User: The target is large ribosomal subunit protein bL17 from the PVC group: MRHKRIAKKFGRSTSHRKALMSSLVTNLIINSSIKTTLPKAKQARRDAEKMVTLARKGTLAARRLAASRLQSPAAVRILFDSVVPAMEGRPGGYTRIYKLGHRTGDGAEMCLLQWVVTPKKPEASAEKAAPEAESEKKA

The starting binder is a nanobody: QVQLVESGGGLVQAGDSLRLSCAASGRTDSIDTMGWFRQAPGKERERVASIYLAGGSPDYADSVKGRFTISRDNAKRTLYLQMNTLKPEDTAVYYCAALAGEFKVYWGQGTQVTVSS

Predicted complex (target, then binder):
């Protein structure tokens, strides 16, 4: 009885947390934003920004490592083809957290985690270029 | 899928009131959270107020508590922000946001609010 309970608790908790973080980062890449609790958002921010730094290397090894952690081929494509180009010239600070207040029930502090630049394939580049293009017009 | 259109912005004097509206259209059935954000020139976008559509008390940024009231007309699928006792510091582009589940967020195009001394 005791061995069964102990083994299930400890082993499952660690794997569950890794799977949760992988899912949050994967979904941030695919959707450009996620709504989650503040503690989860802070950890997902760290993991997501490390993933951007990895992908900026642009090597095959970096792509294979990203694929092993993200568990979605679509997320890997978006990361390398849309997110990384949107972050060009930025040394860090790729995400932003917006606090949403406390949800009803458990009172958890919720927030929105987003990329600082909206990174859709041509839209991320176009959004960044659009402000520059408007400035060039005015100039 | 979801489109948000803000309206009601404009130029007012300090102490005036203004009411912003955000009309939601499209597939709005999955929206569970809505809010107002604002961005002043050269500053980061910040949350002003948010509301869970299933109920509960709205949440406000400290800088607007007691002056601003967020509300929603469920039948019209419209979010409101009543802004009383406006200050020059409230000058910003105000954005409506709608969140559906954990992963989908929709933003409006924004409406300018300018408060002169």
């Amino acid at each position: 009885m005791r061995h069964k309970r102990i083994a299930k608790k400890f082993g499952r908790s660690t794997s569950h947390r890794k799977a949760l973080m992988s899912s949050l980062v994967t979904n941030l890449i695919i959707n450009s934003s996620i709504k989650t609790t503040l503690p989860k958002a802070k950890q997902a921010r760290r993991d997501a920004e490390k993933m951007v730094t990895l992908a900026r290397k642009g090597t095959l090894a970096a792509r294979r490592l990203a694929a092993s952690r993200l568990q979605s081929p679509a997320a890997v494509r978006i990361l390398f083809d849309s997110v990384v180009p949107a972050m060009e010239g930025r040394p860090g600070g790729y995400t932003r957290i917006y606090k949403l207040g406390h949800r009803t029930g458990d009172g958890a502090e919720m927030c929105l985690l987003q990329w600082v630049v909206t990174p859709k394939k041509p839209e991320a580049s176009a959004e960044k270029a659009a402000p520059e293009a408007e400035s060039e017009k005015k100039a | 899928q979801v489109q948000l259109v803000e309206s009601g912005g404009g130029l007012v004097q300090a102490g005036d009131s203004l009411r912003l509206s955000c009309a939601a259209s499209g597939r709005t059935d999955s929206i569970d959270t809505m809010g107002w954000f604002r961005q002043a020139p050269g500053k980061e976008r910040e949350r002003v107020a948010s509301i869970y559509l299933a109920g509960g008390s709205p949440d406000y940024a400290d800088s607007v508590k007691g002056r601003f009231t967020i509300s929603r007309d469920n039948a019209k699928r419209t979010l409101y922000l009543q802004m009383n006792t406006l200050k020059p510091e409230d000058t910003a582009v105000y954005y409506c946001a709608a969140l559906a589940g954990e992963f989908k967020v929709y933003w409006g195009q924004g409406t300018q609010v300018t408060v002169s001394s």

Where is the site?

Expert: It lies mainly on target strands, at S33 to K35 and between R96 and Q114, with N27 and N31 on a helix. Numbering is sequential along each chain, not by an antibody scheme. All structures and binding effects here are computed, not measured.

User: Binder T33 hydrogen-bonds to target K35, and binder L99 rests against target K35 and L100. What outcome would you anticipate for T33I/L99I?

Expert: A predicted improvement, so this becomes the reference. I33 gives up the hydrogen bond and meets target L100, while I99 keeps both contacts and adds target L112. Branched nonpolar side chains probably suit these leucines, though neither replacement is tested alone.

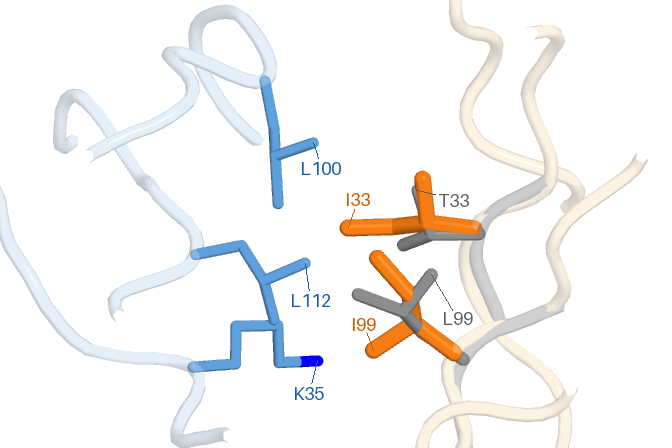
T33I/L99I by target K35, L100 and L112, with old side chains gray (overlaid on the new pose), new ones orange and target residues blue. Throughout, dashed lines are the polar contacts of just the one model drawn; a bond that most other predictions lack is treated as absent in the text.

User: Binder G56 has no steady contact, while F103 lies against target N27, N31 and I34. Is G56P/F103L a help, a hindrance or neither?

Expert: A hindrance, as modelled. P56 finds no steady partner, and L103 keeps only target N27. Leucine probably covers less of this patch than the ring, though proline may also constrain CDR2.

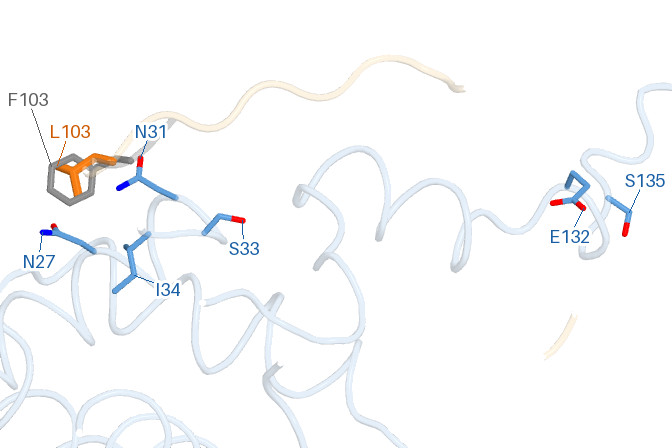
F103L by target N27, N31, S33 and I34.

User: Binder G101 hydrogen-bonds through its backbone to target K35, near F103 and its patch. Predict the consequence of G101W/F103G for engagement.

Expert: Much weaker engagement is expected. Both new residues only graze the target, and the backbone bond between binder E102 and target K35 disappears. Moving the bulk along CDR3 probably spoils its fit against the strand.

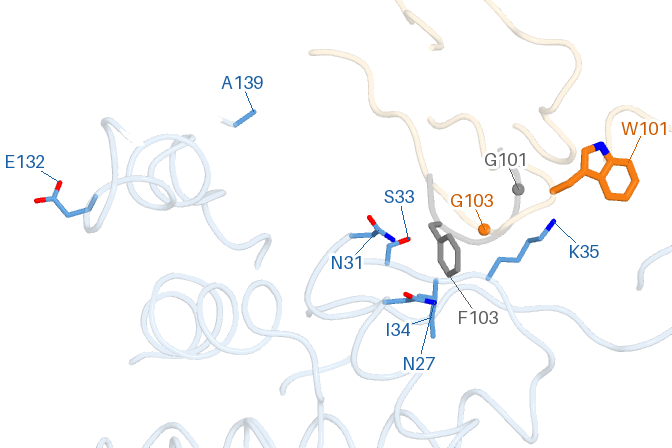
G101W/F103G by target N27, N31 and S33 to K35.

User: Binder D32 forms a salt bridge with target K35, and binder K104 has no steady contact. Does D32L/K104I enhance binding?

Expert: No, it sharply reduces predicted binding. The variant cannot be placed reliably, so its contacts are unknown. Leucine cannot pair with lysine's charge, a plausible cause, but K104I may contribute.

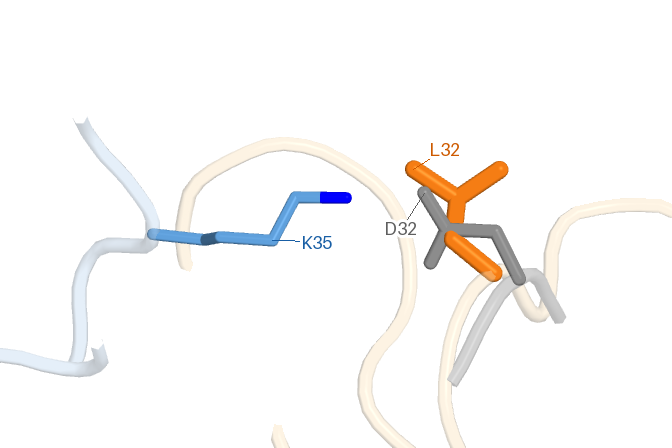
D32L by target K35, overlaid on the reference pose.

User: Binder G55 just brushes target T104, and binder D59 sits against target G101. Would G55E/D59N be preferred over the reference?

Expert: Yes, it is predicted to bind better and becomes the reference. E55 hydrogen-bonds to target T104, while N59 keeps the contact with target G101. Glutamate's reach may help, as may removing the charge at 59.

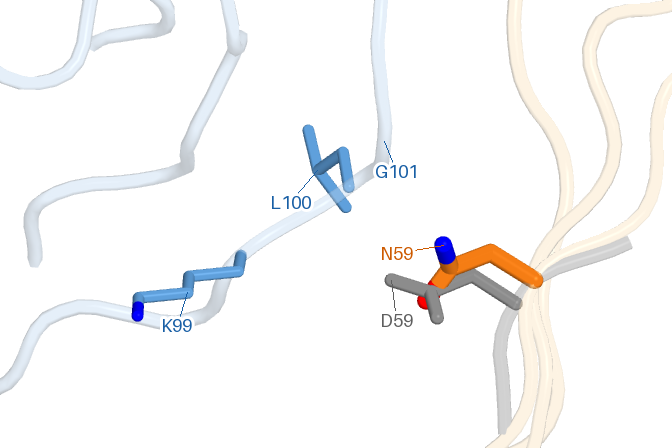
D59N by target K99, L100 and G101.

User: Binder N59 touches target G101, and binder F103 covers target N27, N31 and I34. How would N59D/F103I change the interaction?

Expert: It is expected to weaken it. D59 keeps its contact, but I103 misses target I34, and binder E55 loses its bond to target T104. An aliphatic side chain again seems a poor substitute for the ring, although the restored charge could also matter.

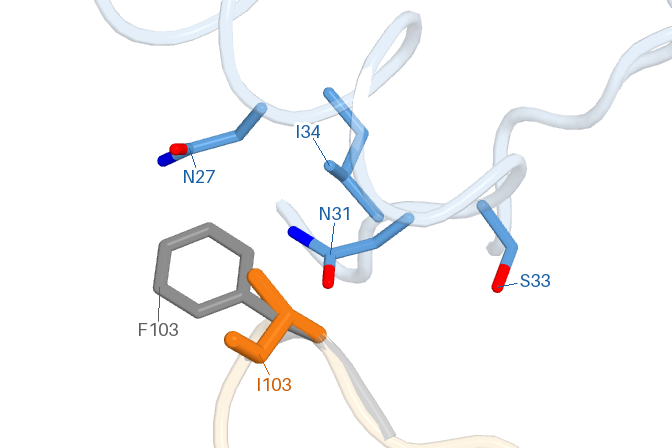
F103I by target N27, N31, S33 and I34.

User: Binder D32 pairs with target K35. Binder Y52 lies along target G101, H102 and R103, hydrogen-bonding to that glycine's backbone. What would you anticipate from D32L/Y52V?

Expert: A steep predicted decline. No dependable pose emerges, so I can only infer that losing both a salt bridge and a broad aromatic contact removes too much support.

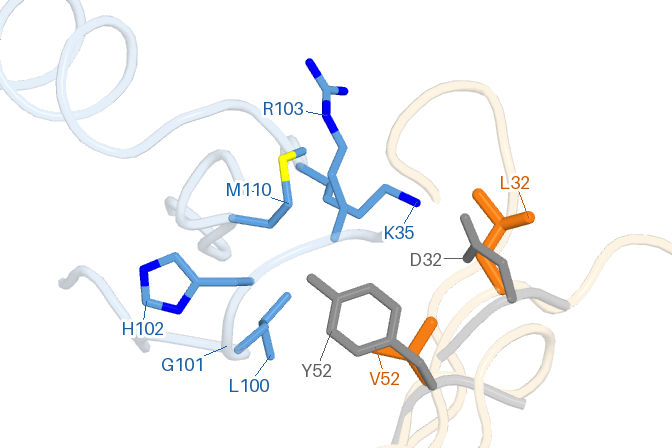
D32L/Y52V by target K35 and L100 to R103, overlaid on the reference pose.

User: Binder G101 bonds to target K35, and binder V105 touches target S33 and L112. What is your verdict on G101F/V105L?

Expert: A major hindrance, by prediction. The pose shifts, F101 has no lasting contact, and L105 keeps only target L112. Binder I99 also leaves target K35. The larger side chains may not fit where CDR3 previously sat.

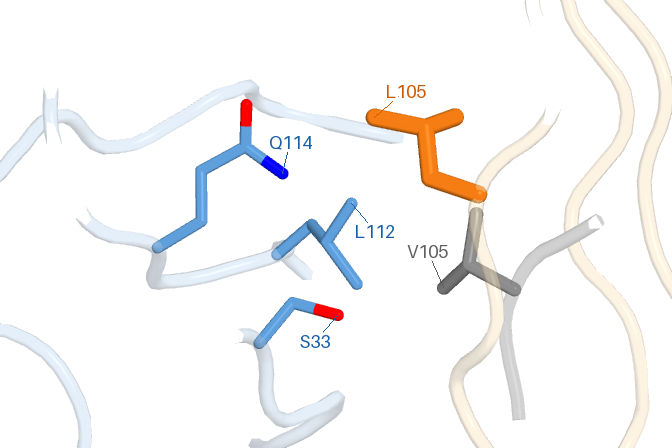
V105L by target S33, L112 and Q114.

User: Binder S50 hydrogen-bonds to the backbone of target L100, and binder F103 spans target N27, N31 and I34. Predict the effect of S50F/F103L on engagement.

Expert: Far weaker modelled engagement. F50 leans on target L100 without the hydrogen bond, and L103 reaches only target N27. The binder shifts, pulling its Y52 off target G101 and H102. A ring at 50 may crowd the strand, compounding the loss at 103.

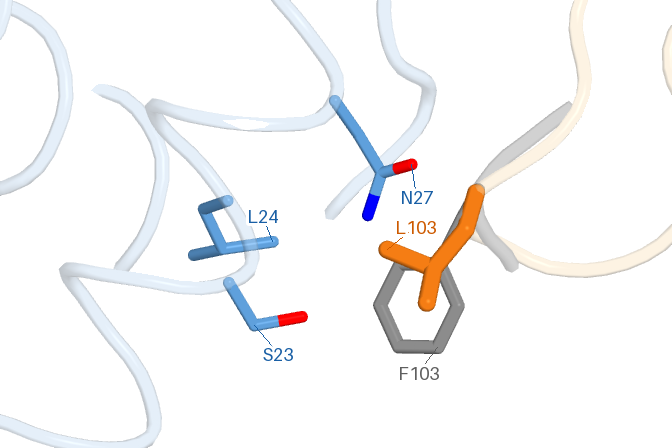
F103L by target S23, L24 and N27, with the old binder overlaid on the new pose.

User: Binder E102 pairs backbone to backbone with target K35, and binder V105 contacts target S33 and L112. Does E102R/V105A enhance binding?

Expert: Yes, it greatly enhances predicted binding, making this the reference. R102 keeps the backbone bond, and A105 still touches target L112. Binder F103 gains a backbone bond to target S33, while binder W107 meets target Y98 and hydrogen-bonds to Q114. Binder R45, R47 and E55 lose hydrogen bonds, apparently an affordable trade. Alanine may let this stretch settle closer; the contacts show no specific role for the arginine side chain.

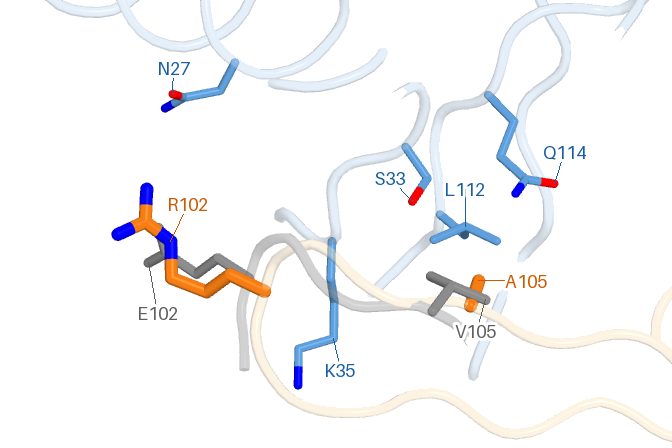
E102R/V105A by target S33, K35, L112 and Q114.

User: Binder Y52 bonds to the backbone of target G101 and lies along H102 and R103, while binder A105 touches target L112. Would Y52F/A105V be preferred?

Expert: No, the reference is predicted to bind better. F52 adds target L100 and M110 but loses the hydrogen bond. V105 regains target S33, yet binder W107 leaves target Y98 and Q114. The extra packing probably cannot repay those losses.

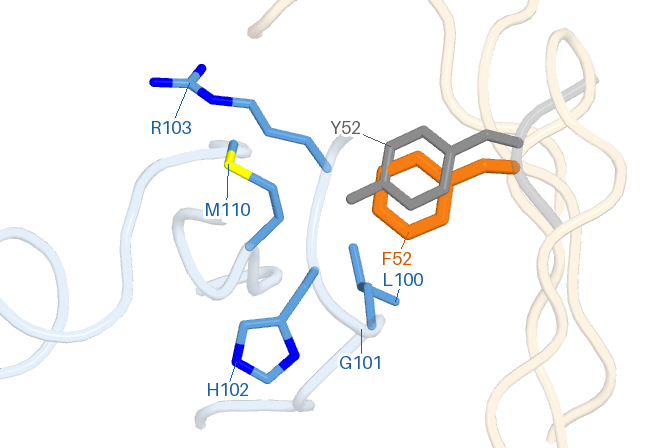
Y52F by target L100 to R103 and M110.

User: Binder G101 bonds to target K35, and binder F103 now contacts target S33 as well as N27, N31 and I34. How would G101I/F103S change the interaction?

Expert: It would weaken it greatly, according to the prediction. I101 hardly reaches target K35, and binder R102 loses its backbone bond there. S103 bonds to target S33 and K35 but leaves N27 and N31, suggesting that polar contacts do not replace the ring's coverage.

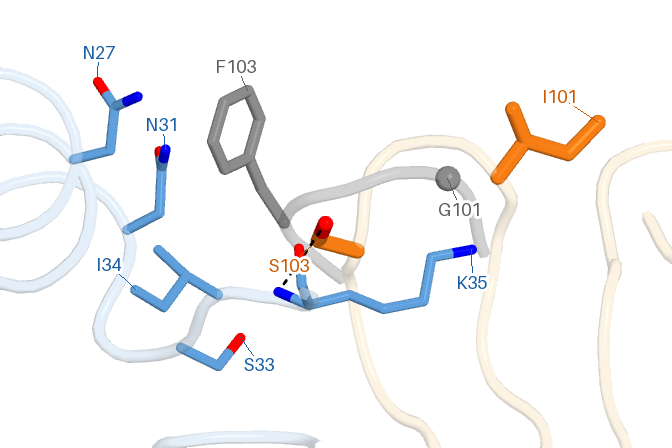
G101I/F103S by target N27, N31 and S33 to K35.

User: Starting from those same contacts, what would you anticipate for G101W/F103T?

Expert: A large computed decline. W101 only skims target K35, and T103 retains just the backbone bond to target S33. Binder R102 and W107 lose their hydrogen bonds. Bulk at 101 combined with a small residue at 103 probably unseats the loop again.

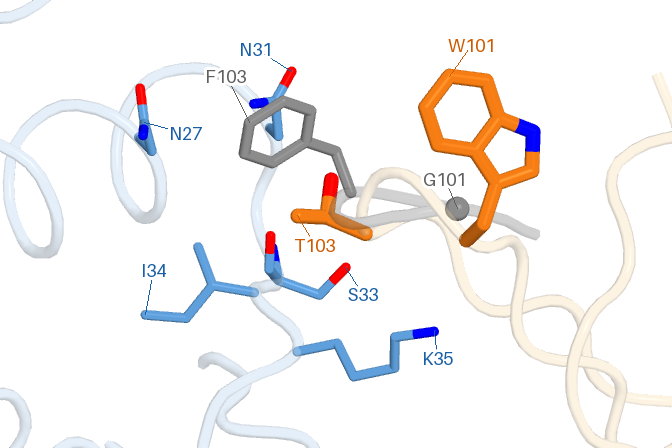
G101W/F103T by target N27, N31 and S33 to K35.

User: Binder G101 and R102 both bond to target K35 through their backbones. Is G101Y/R102K a help, a hindrance or neither?

Expert: A major predicted hindrance. Both bonds persist, and binder E55 and S57 gain bonds to target T104, so the contacts do not explain it. Glycine may allow a loop shape that larger residues strain, which would fit the other replacements at 101.

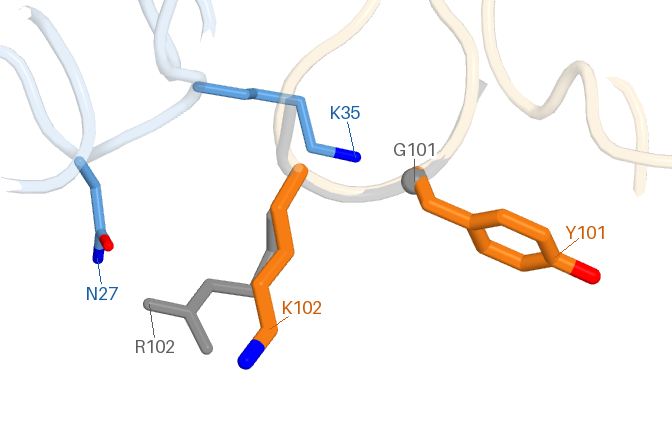
G101Y/R102K by target N27 and K35.

User: Binder E55 rests on target T104, and binder A105 on target L112. Predict the consequence of E55S/A105V.

Expert: Engagement is expected to be much weaker. S55 scarcely reaches target T104. V105 keeps target L112, but binder W107 again loses target Y98 and Q114. Both variants restoring valine share that loss, suggesting that alanine lets the tryptophan approach.

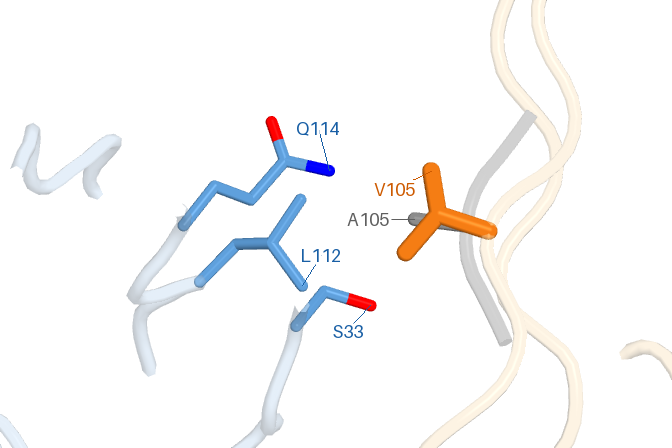
A105V by target S33, L112 and Q114.

User: Which design comes out best overall?

Expert: The one carrying T33I/G55E/D59N/L99I/E102R/V105A, with a confidently modelled interface and far better predicted binding than the start: QVQLVESGGGLVQAGDSLRLSCAASGRTDSIDIMGWFRQAPGKERERVASIYLAEGSPNYADSVKGRFTISRDNAKRTLYLQMNTLKPEDTAVYYCAAIAGRFKAYWGQGTQVTVSS

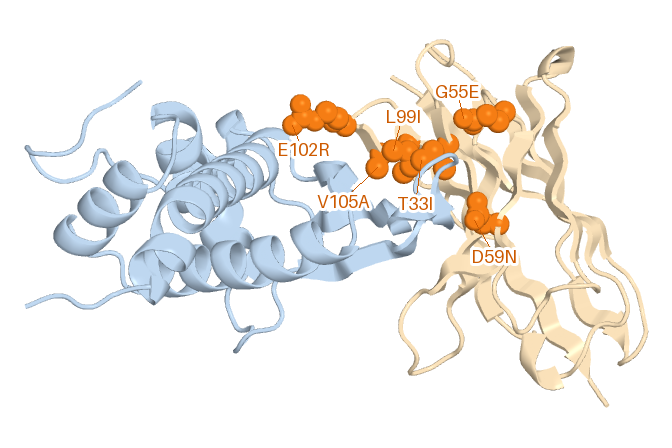
The final complex, with the target pale blue, the binder pale orange and side chains that differ from the start as orange spheres.

User: What does this target want from a binder?

Expert: The predictions favor a CDR3 whose backbone bonds to target S33 and K35. That goes with binder glycine at 101, phenylalanine at 103 covering target N27, N31 and I34, and a small alanine at 105, which seems to let binder W107 reach target Y98 and Q114. Arginine at binder 102 is carried forward, though its contact is through the backbone.

They also favor nonpolar binder I33 and I99 against target L100, and acidic binder D32 beside target K35. In CDR2, small polar S50, aromatic Y52 with its hydroxyl, neutral N59 and long E55 follow the target from L100 to T104. Binder framework residues F37, R45 and R47 cover target Y98 to L100.

They disfavor bulk at binder 50, 101 or 105, losing the ring at 103, and replacing D32 or Y52. Because replacements come in pairs, each single-position preference remains an inference.